User: The target is a BadM/Rrf2 family transcriptional regulator from Frankia.

Target sequence: MHLTQSTDLALRALMLTATREDRLTVRDLSKALDVPLTHMAKIVQRLQRLDLVVTVRGRTGGVLLAPGATQVTVGHIVRALEGTDEFVSCDGPPCPLRCACRLRPLLRRAQENFLVTLDEVTLAELTDEPAGELLRSLAPPVR

Starting binder: SSEEAKRAYKRRKIRKAYREASAYYNRLLRKAREEGDEEAYQRALRVKRAQMALLDRKERRIQ

This is the structural model for those sequences.
Amino acid sequence: MHLTQSTDLALRALMLTATREDRLTVRDLSKALDVPLTHMAKIVQRLQRLDLVVTVRGRTGGVLLAPGATQVTVGHIVRALEGTDEFVSCDGPPCPLRCACRLRPLLRRAQENFLVTLDEVTLAELTDEPAGELLRSLAPPVR
Amino acid sequence: SSEEAKRAYKRRKIRKAYREASAYYNRLLRKAREEGDEEAYQRALRVKRAQMALLDRKERRIQ
Repeated sequence: MHLTQSTDLALRALMLTATREDRLTVRDLSKALDVPLTHMAKIVQRLQRLDLVVTVRGRTGGVLLAPGATQVTVGHIVRALEGTDEFVSCDGPPCPLRCACRLRPLLRRAQENFLVTLDEVTLAELTDEPAGELLRSLAPPVR
Repeated sequence: SSEEAKRAYKRRKIRKAYREASAYYNRLLRKAREEGDEEAYQRALRVKRAQMALLDRKERRIQ
């Protein structure tokens, strides 16, 4: 099981945003997570489509968690961001091991165990102290 | 603080989590219905039910 780089960064952006009552700009998140601004903007757009964040435009704009988003589980966030993609697809080009493939069922079981573990944890729980203090230190001071 | 105060605090946190998570999932359900996306609606409903059950279990563990 892989978290894509985008999913990992999206979770970290949510964690940073969750520790703040004020707005963080996309640029703030880009700097705190050390990723290009354009990449972070795409991540924020995906989070907005999932109703996990709200964006405000303009000079004083930024990113806030949507109402109730801190209580969504990490597992459900990961499922939403990863979609239905699998490591190996039996429906695409023929796999030479098709009916005898032991790898696909093993990877699927590992994937399910991974997601079930994350289903027990909310975004709010990821930001509990002491992680909350560290997360706040990674972003600029409250304006 | 007393053990009763600790249990009361935990219950308040769980009740808050229940209200906030419900609000989020209800927004997803409403959006799916407005868009006519039955699959998204059923997904959101399953997720909501699973998380409400988790919160119920956490609340029952408070002695």

All structures and effects on binding here are a prediction model's presumably reasonable guesses, not measurements. What does Y18R do?

Model: Tyr18, in the binder's first helix, has no lasting contact with the target. The mutant is expected to be a stronger binder and becomes the running best. Arg18 makes no lasting contact either, so the interface does not explain the gain.

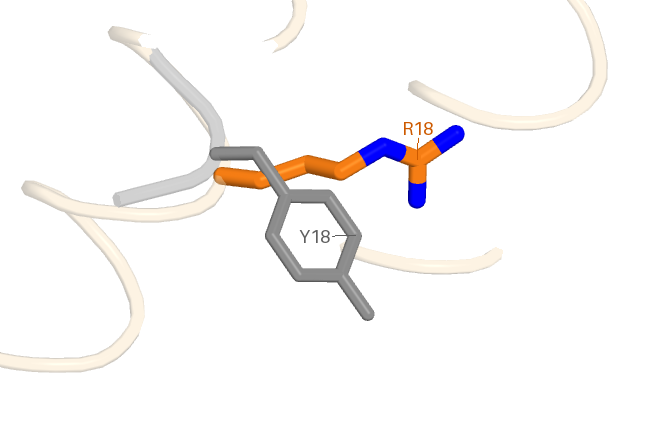
Y18R, with the old side chain gray and the new one orange; target residues, blue in close-ups, are too distant to appear here. Throughout, dashed lines are the polar contacts of just the one model drawn; the discussion ignores those that don't recur across predictions.

User: What about R27Y?

Model: Binder Arg27, in the first helix, forms a salt bridge with target Asp51, rests against Pro67 and hydrogen-bonds to both backbones. Predicted affinity decreases, so arginine stays. Tyr27 only lies against Asp51. Binder Glu20 and Tyr24 find new hydrogen bonds, but these apparently do not make up for the lost contacts.

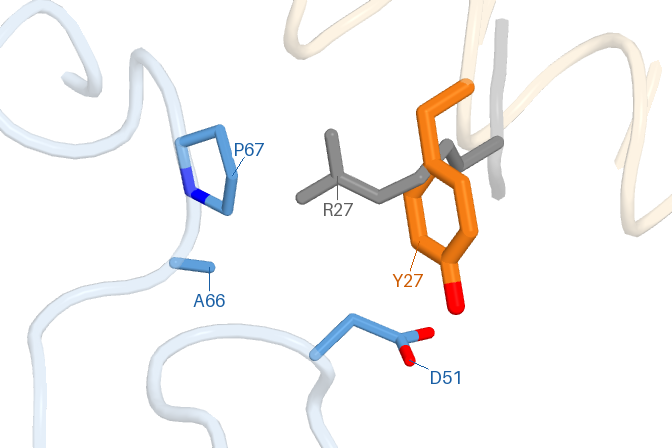
R27Y beside target Asp51, Ala66 and Pro67.

User: How does V47Y fare?

Model: Val47, in the binder's second helix, touches target His76. The substitution is predicted to be beneficial and is kept. Tyr47 reaches both His76 and Arg79 on the target helix, and binder Tyr25 gains a hydrogen bond to His76. The larger ring probably covers this surface more fully than valine can.

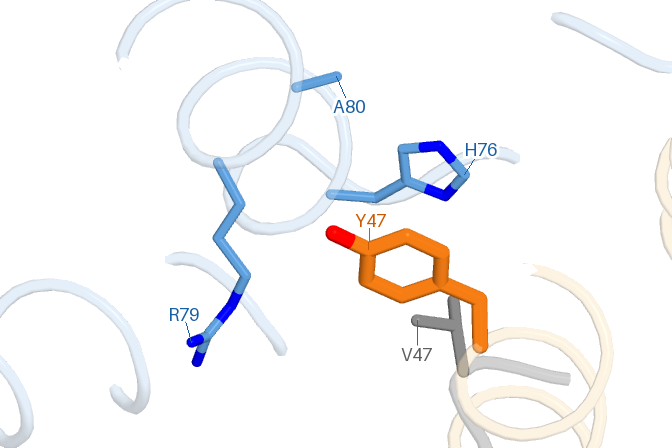
V47Y with target His76, Arg79 and Ala80.

User: And A17V together with E20R?

Model: Both first-helix residues lie against target Gln71, and Glu20 also hydrogen-bonds to it. This mutant is expected to be a weaker binder and is set aside. Val17 and Arg20 still touch Gln71, but that hydrogen bond disappears, as does the one from binder Tyr25 to target His76, while other contacts form. Extra bulk around Gln71 may shift the fit, though neither substitution can be blamed alone.

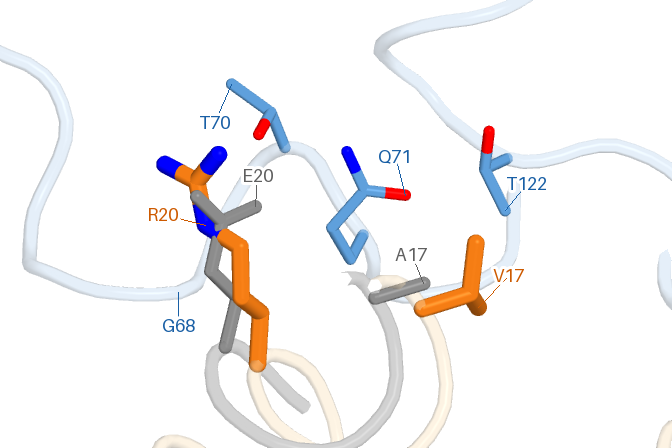
E20R and A17V near target Gly68, Thr70 and Gln71.

User: What happens with A23T and R27N?

Model: Binder Ala23 has no regular partner, while Arg27, a turn along the helix, engages target Asp51 and Pro67. Predicted affinity increases, and both substitutions enter the running best. Asn27 gives up those contacts, but Thr23 now meets Pro67. Binder Tyr24 moves its backbone hydrogen bond from target Leu50 to Asp51 and settles against Ala66 and Ala69. A closer fit along this loop may outweigh the lost salt bridge.

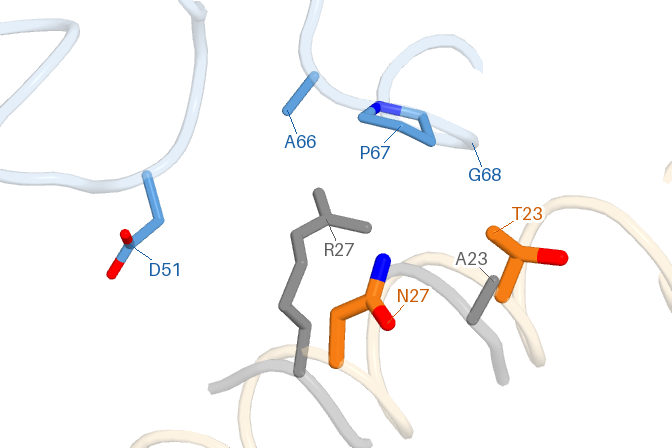
R27N and A23T with target Asp51, Ala66, Pro67 and Gly68.

User: What is the effect of S2G?

Model: Ser2 sits at the start of the binder's first helix, without a target partner. The substitution is predicted to be neutral and is not kept. Glycine also stays out of the interface, which probably explains why.

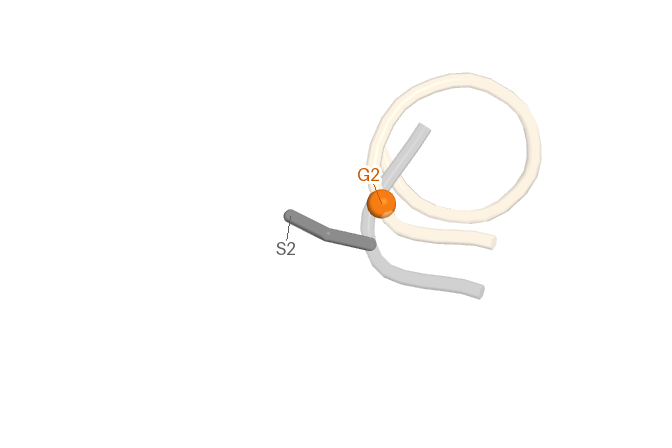
S2G, with no target residue near enough to draw.

User: And N27Y?

Model: Binder Asn27 has no stable hold on the target. Predicted affinity is essentially unchanged, so the running best stands. Tyr27 leans on target Asp51, but a ring against a carboxylate-bearing residue seems to add little.

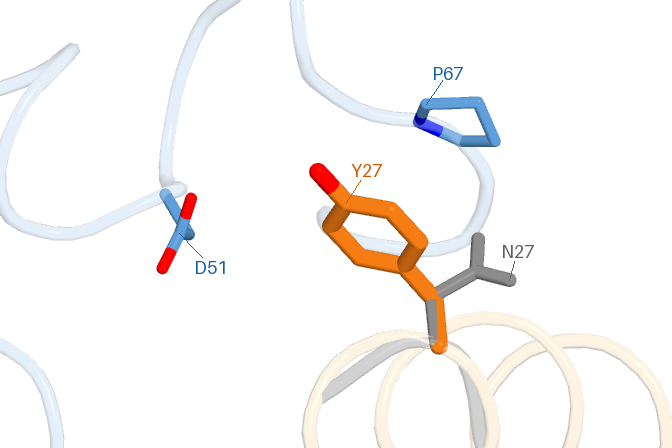
N27Y next to target Asp51 and Pro67.

User: What does Q51K do?

Model: The binder's Gln51, in the second helix, hydrogen-bonds to the backbone of target Gln71. Lysine is predicted to be strongly deleterious and is dropped. The mutant cannot be placed reliably on the target, so its contacts are unknown. A long, charged side chain may be hard to accommodate so close to the target backbone.

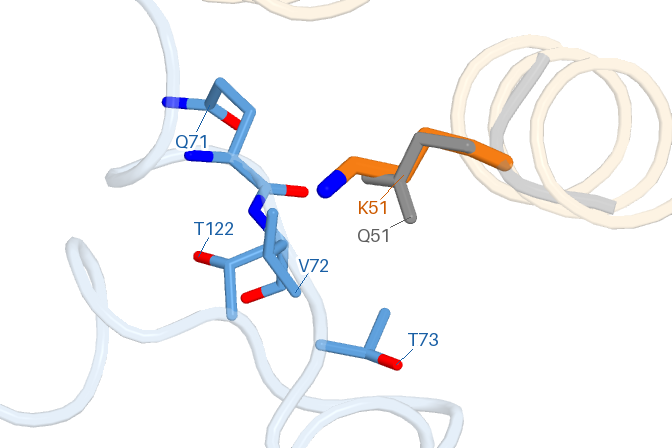
Q51K laid onto the earlier design's pose, near target Gln71, Val72 and Thr73.

User: How about E20D with Q51S?

Model: Binder Glu20 hydrogen-bonds to target Thr70 and Gln71, and binder Gln51 to the Gln71 backbone. The pair is expected to give a stronger binder and is carried forward. Asp20 only grazes target Gly68, Thr70 and Gln71, and Ser51 hardly reaches Gln71. Lost hydrogen bonds do not explain a gain; perhaps shorter side chains ease crowding around Gln71, but their separate effects are unknown.

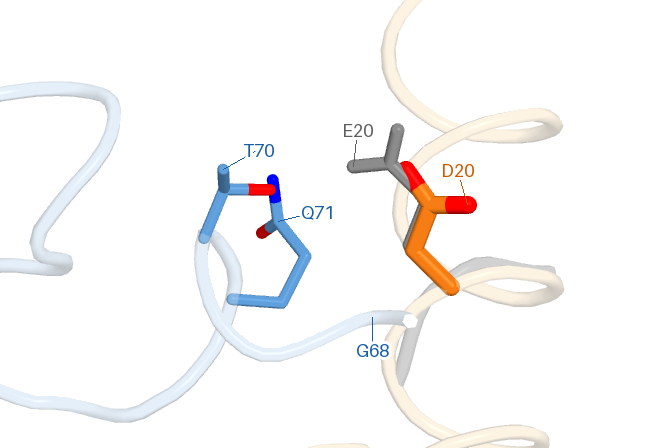
E20D beside target Gly68, Thr70 and Gln71.

User: What comes of A17T?

Model: The methyl group of binder Ala17 rests on target Gln71. Predicted affinity decreases sharply, and alanine is retained. Thr17 keeps that contact and even adds a hydrogen bond to Gln71, so the contacts do not account for the drop. A beta-branched side chain may suit this helical site poorly, which would also fit the earlier mutant containing Val17.

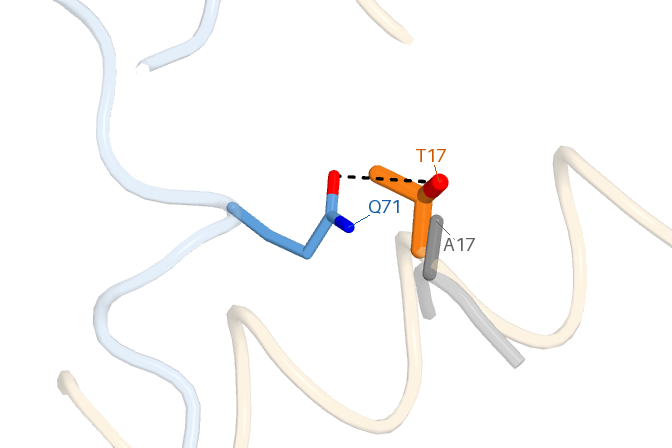
A17T with target Gln71.

User: What about T23A, Y24W and L54R together?

Model: Binder Thr23 touches target Pro67. Binder Tyr24 hydrogen-bonds to the target's Asp51 backbone and nestles among Ala66, Gly68, Ala69 and Val72, while Leu54, in the second helix, meets target Glu120. The combination is predicted to be deleterious and is not adopted. Ala23 loses Pro67. Trp24 keeps the hydrogen bond but trades Ala66 for target Leu52 and His76, and Arg54 adds a bond to the Glu120 backbone and a salt bridge with target Glu125. The lost proline contact or the bulkier ring could be responsible, but no substitution is isolated.

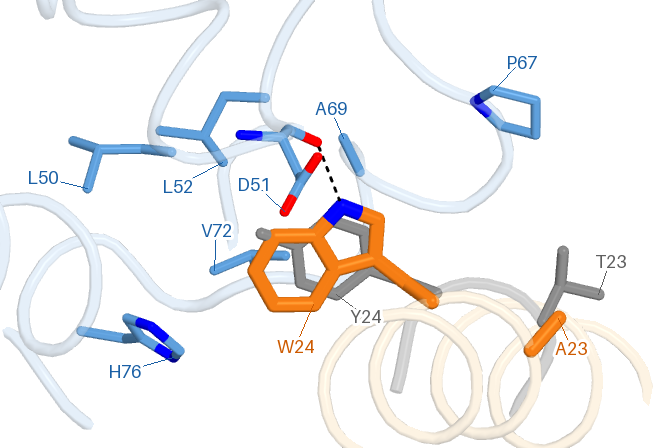
Y24W and T23A among target Asp51, Leu52, Pro67, Val72 and His76.

User: And Y24F, R46S and K48H?

Model: Binder Tyr24 has its bond to the target's Asp51 backbone and its surrounding packing, whereas Arg46 and Lys48, in the second helix, have no persistent partners. Predicted affinity stays about level, leaving the running best as it is. Phe24 loses Asp51, keeps the other packing and adds target Leu52; Ser46 and His48 remain unengaged. The ring may matter more than its hydroxyl, although the other substitutions could mask a cost.

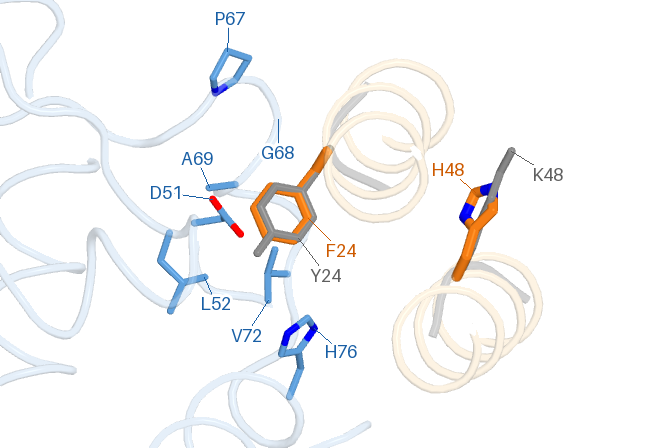
Y24F and K48H, with target Asp51, Leu52, Gly68, Ala69 and Val72.

User: What does N27Y do in the present running best?

Model: Binder Asn27 still lacks a target partner. Once more the substitution is predicted to be neutral and is left out. Tyr27 again touches target Asp51, apparently to little effect.

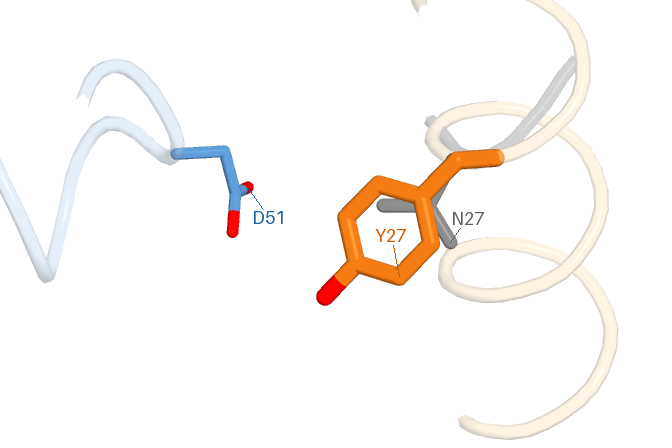
N27Y beside target Asp51.

User: How do A17V, Y24A and S51L fare?

Model: Binder Ala17 touches target Gln71, Ser51 just brushes it, and Tyr24 fills the space between target Asp51 and Val72. The mutant is expected to be a far weaker binder and is discarded. No dependable bound arrangement emerges. Removing the ring probably empties a central site, while valine and leucine may crowd Gln71; any of these could contribute.

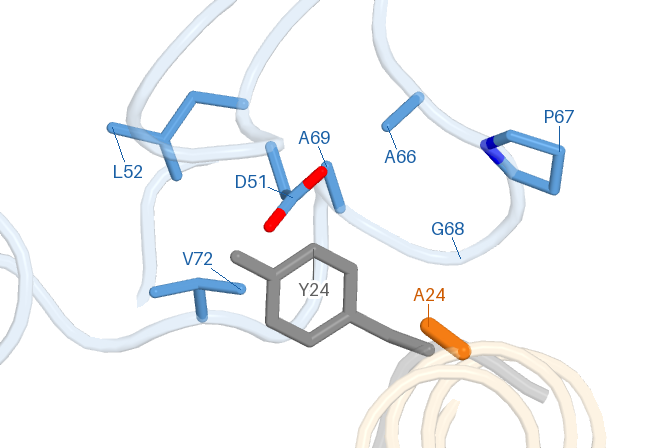
Y24A laid onto the earlier design's pose, among target Asp51, Ala66, Gly68, Ala69 and Val72.

User: What about Y25M with Y47F?

Model: These binder tyrosines, one from each helix, both press on target His76, and Tyr25 hydrogen-bonds to it. There is a large decrease in predicted affinity, so both stay. Met25 loses touch with the target, while Phe47 keeps His76 and adds target Val72. Losing the polar, aromatic partner of the histidine at position 25 is a plausible cause, but the Tyr47 hydroxyl may matter too.

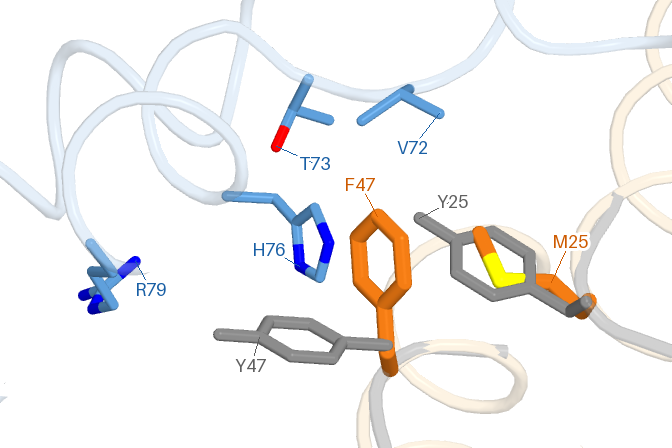
Y47F and Y25M near target Val72, His76 and Arg79.

User: And R61K?

Model: Arg61, near the end of the binder's second helix, does not engage the target. Predicted affinity barely moves, and arginine remains. Lysine keeps the charge and likewise has no partner, so presumably little changes.

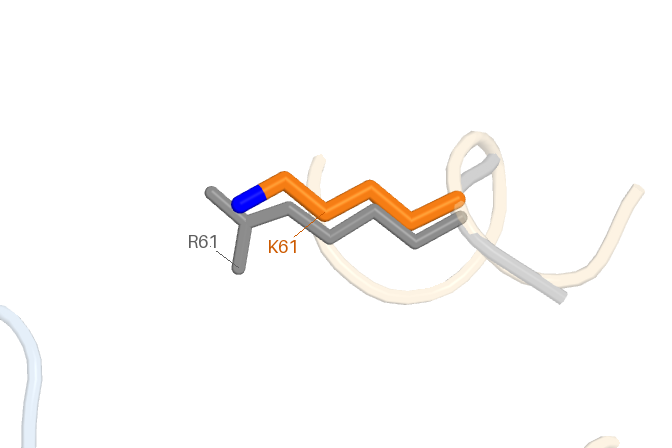
R61K, with no target residue within drawing range.

User: What happens with L28F?

Model: Leu28, in the binder's first helix, sits against target Asp51. Phenylalanine is predicted to be highly deleterious and is not taken up. The mutant has no trustworthy docked position. A rigid, wider ring may not fit where leucine meets the target loop.

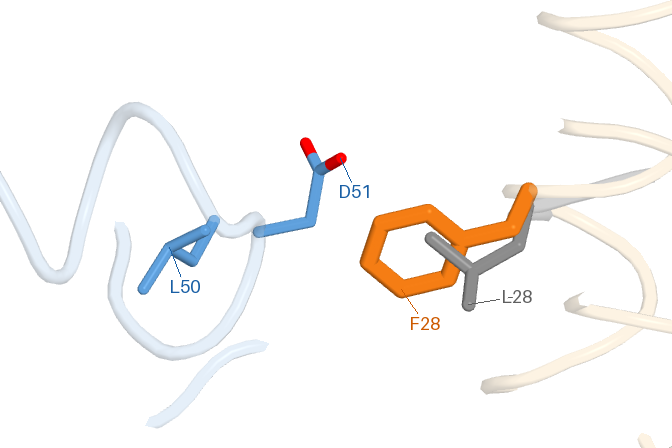
L28F laid onto the earlier design's pose, beside target Leu50 and Asp51.

User: How about T23E, Y25K and Y47G?

Model: Binder Thr23 contacts target Pro67, and the two tyrosines flank target His76. Predicted affinity decreases steeply, so the running best is unchanged. The modelled complex is too uncertain to show new contacts. Stripping both rings from His76 probably hurts, and glycine may loosen the second helix, but the effects cannot be separated.

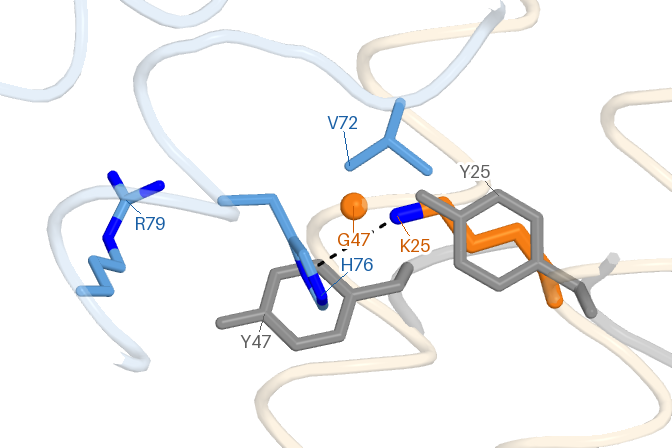
Y25K and Y47G with target Val72, His76 and Arg79.

User: What do A21V, S22D and N27Y do together?

Model: In the binder's first helix, Ala21 only skims target Gly68 and Gln71, while Ser22 and Asn27 have no firm contacts. This mutant is expected to be a stronger binder and becomes the running best. Val21 and neighboring Asp20 now rest on Gln71, Tyr27 meets target Asp51, and Asp22 stays free. Since N27Y alone is predicted to be neutral, Val21 filling a gap is a plausible explanation, though Asp22 or a joint effect cannot be excluded.

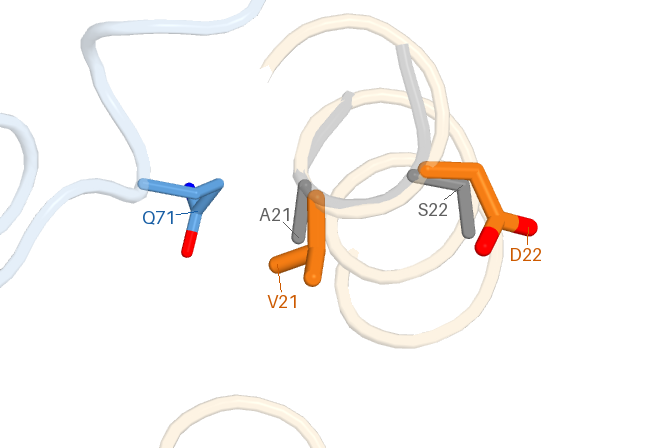
A21V and S22D near target Gln71.

User: Which design is best overall, and what does this target want from a binder?

Model: The best carries Y18R, E20D, A21V, S22D, A23T, R27Y, V47Y and Q51S relative to the start. It is expected to be a far stronger binder, and its interface is predicted with confidence.

Final binder: SSEEAKRAYKRRKIRKARRDVDTYYNYLLRKAREEGDEEAYQRALRYKRASMALLDRKERRIQ

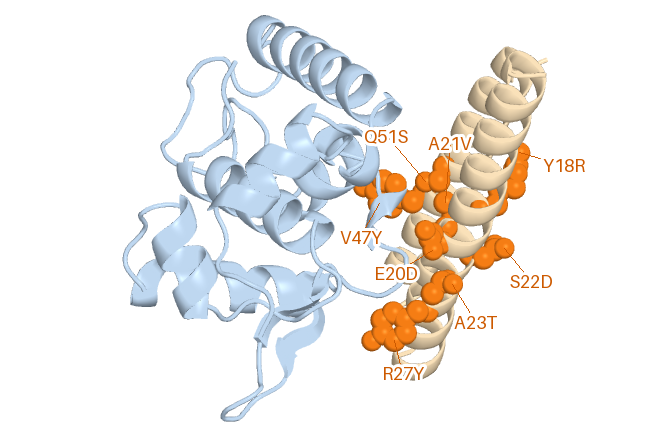
The final complex, with the target pale blue, the binder pale orange and side chains that differ from the start as orange spheres.

The predictions favor an interface built around aromatic rings. Binder Tyr24 sits between target Asp51 and the stretch from Ala66 to Val72, where phenylalanine also seems tolerated. Binder Tyr25 and Tyr47 enclose target His76, the former supplying a hydrogen bond and the latter reaching Arg79.

Around target Gln71, they favor compact binder residues: Ala17, Asp20, Val21 and Ser51, though the last three are supported only in combinations. Binder Thr23 covers target Pro67, Leu28 meets target Asp51, and Leu54 meets target Glu120. Binder Lys31 and Lys58 form salt bridges with target Asp51 and Glu125, respectively, but their importance is untested. With Thr23 present, binder position 27 accepts asparagine or tyrosine.

The predictions argue against threonine at binder position 17, phenylalanine at 28 and lysine at 51, and against combinations that remove the central rings. An added hydrogen bond or salt bridge does not by itself ensure higher predicted affinity; side chains that fit the available space appear to matter more.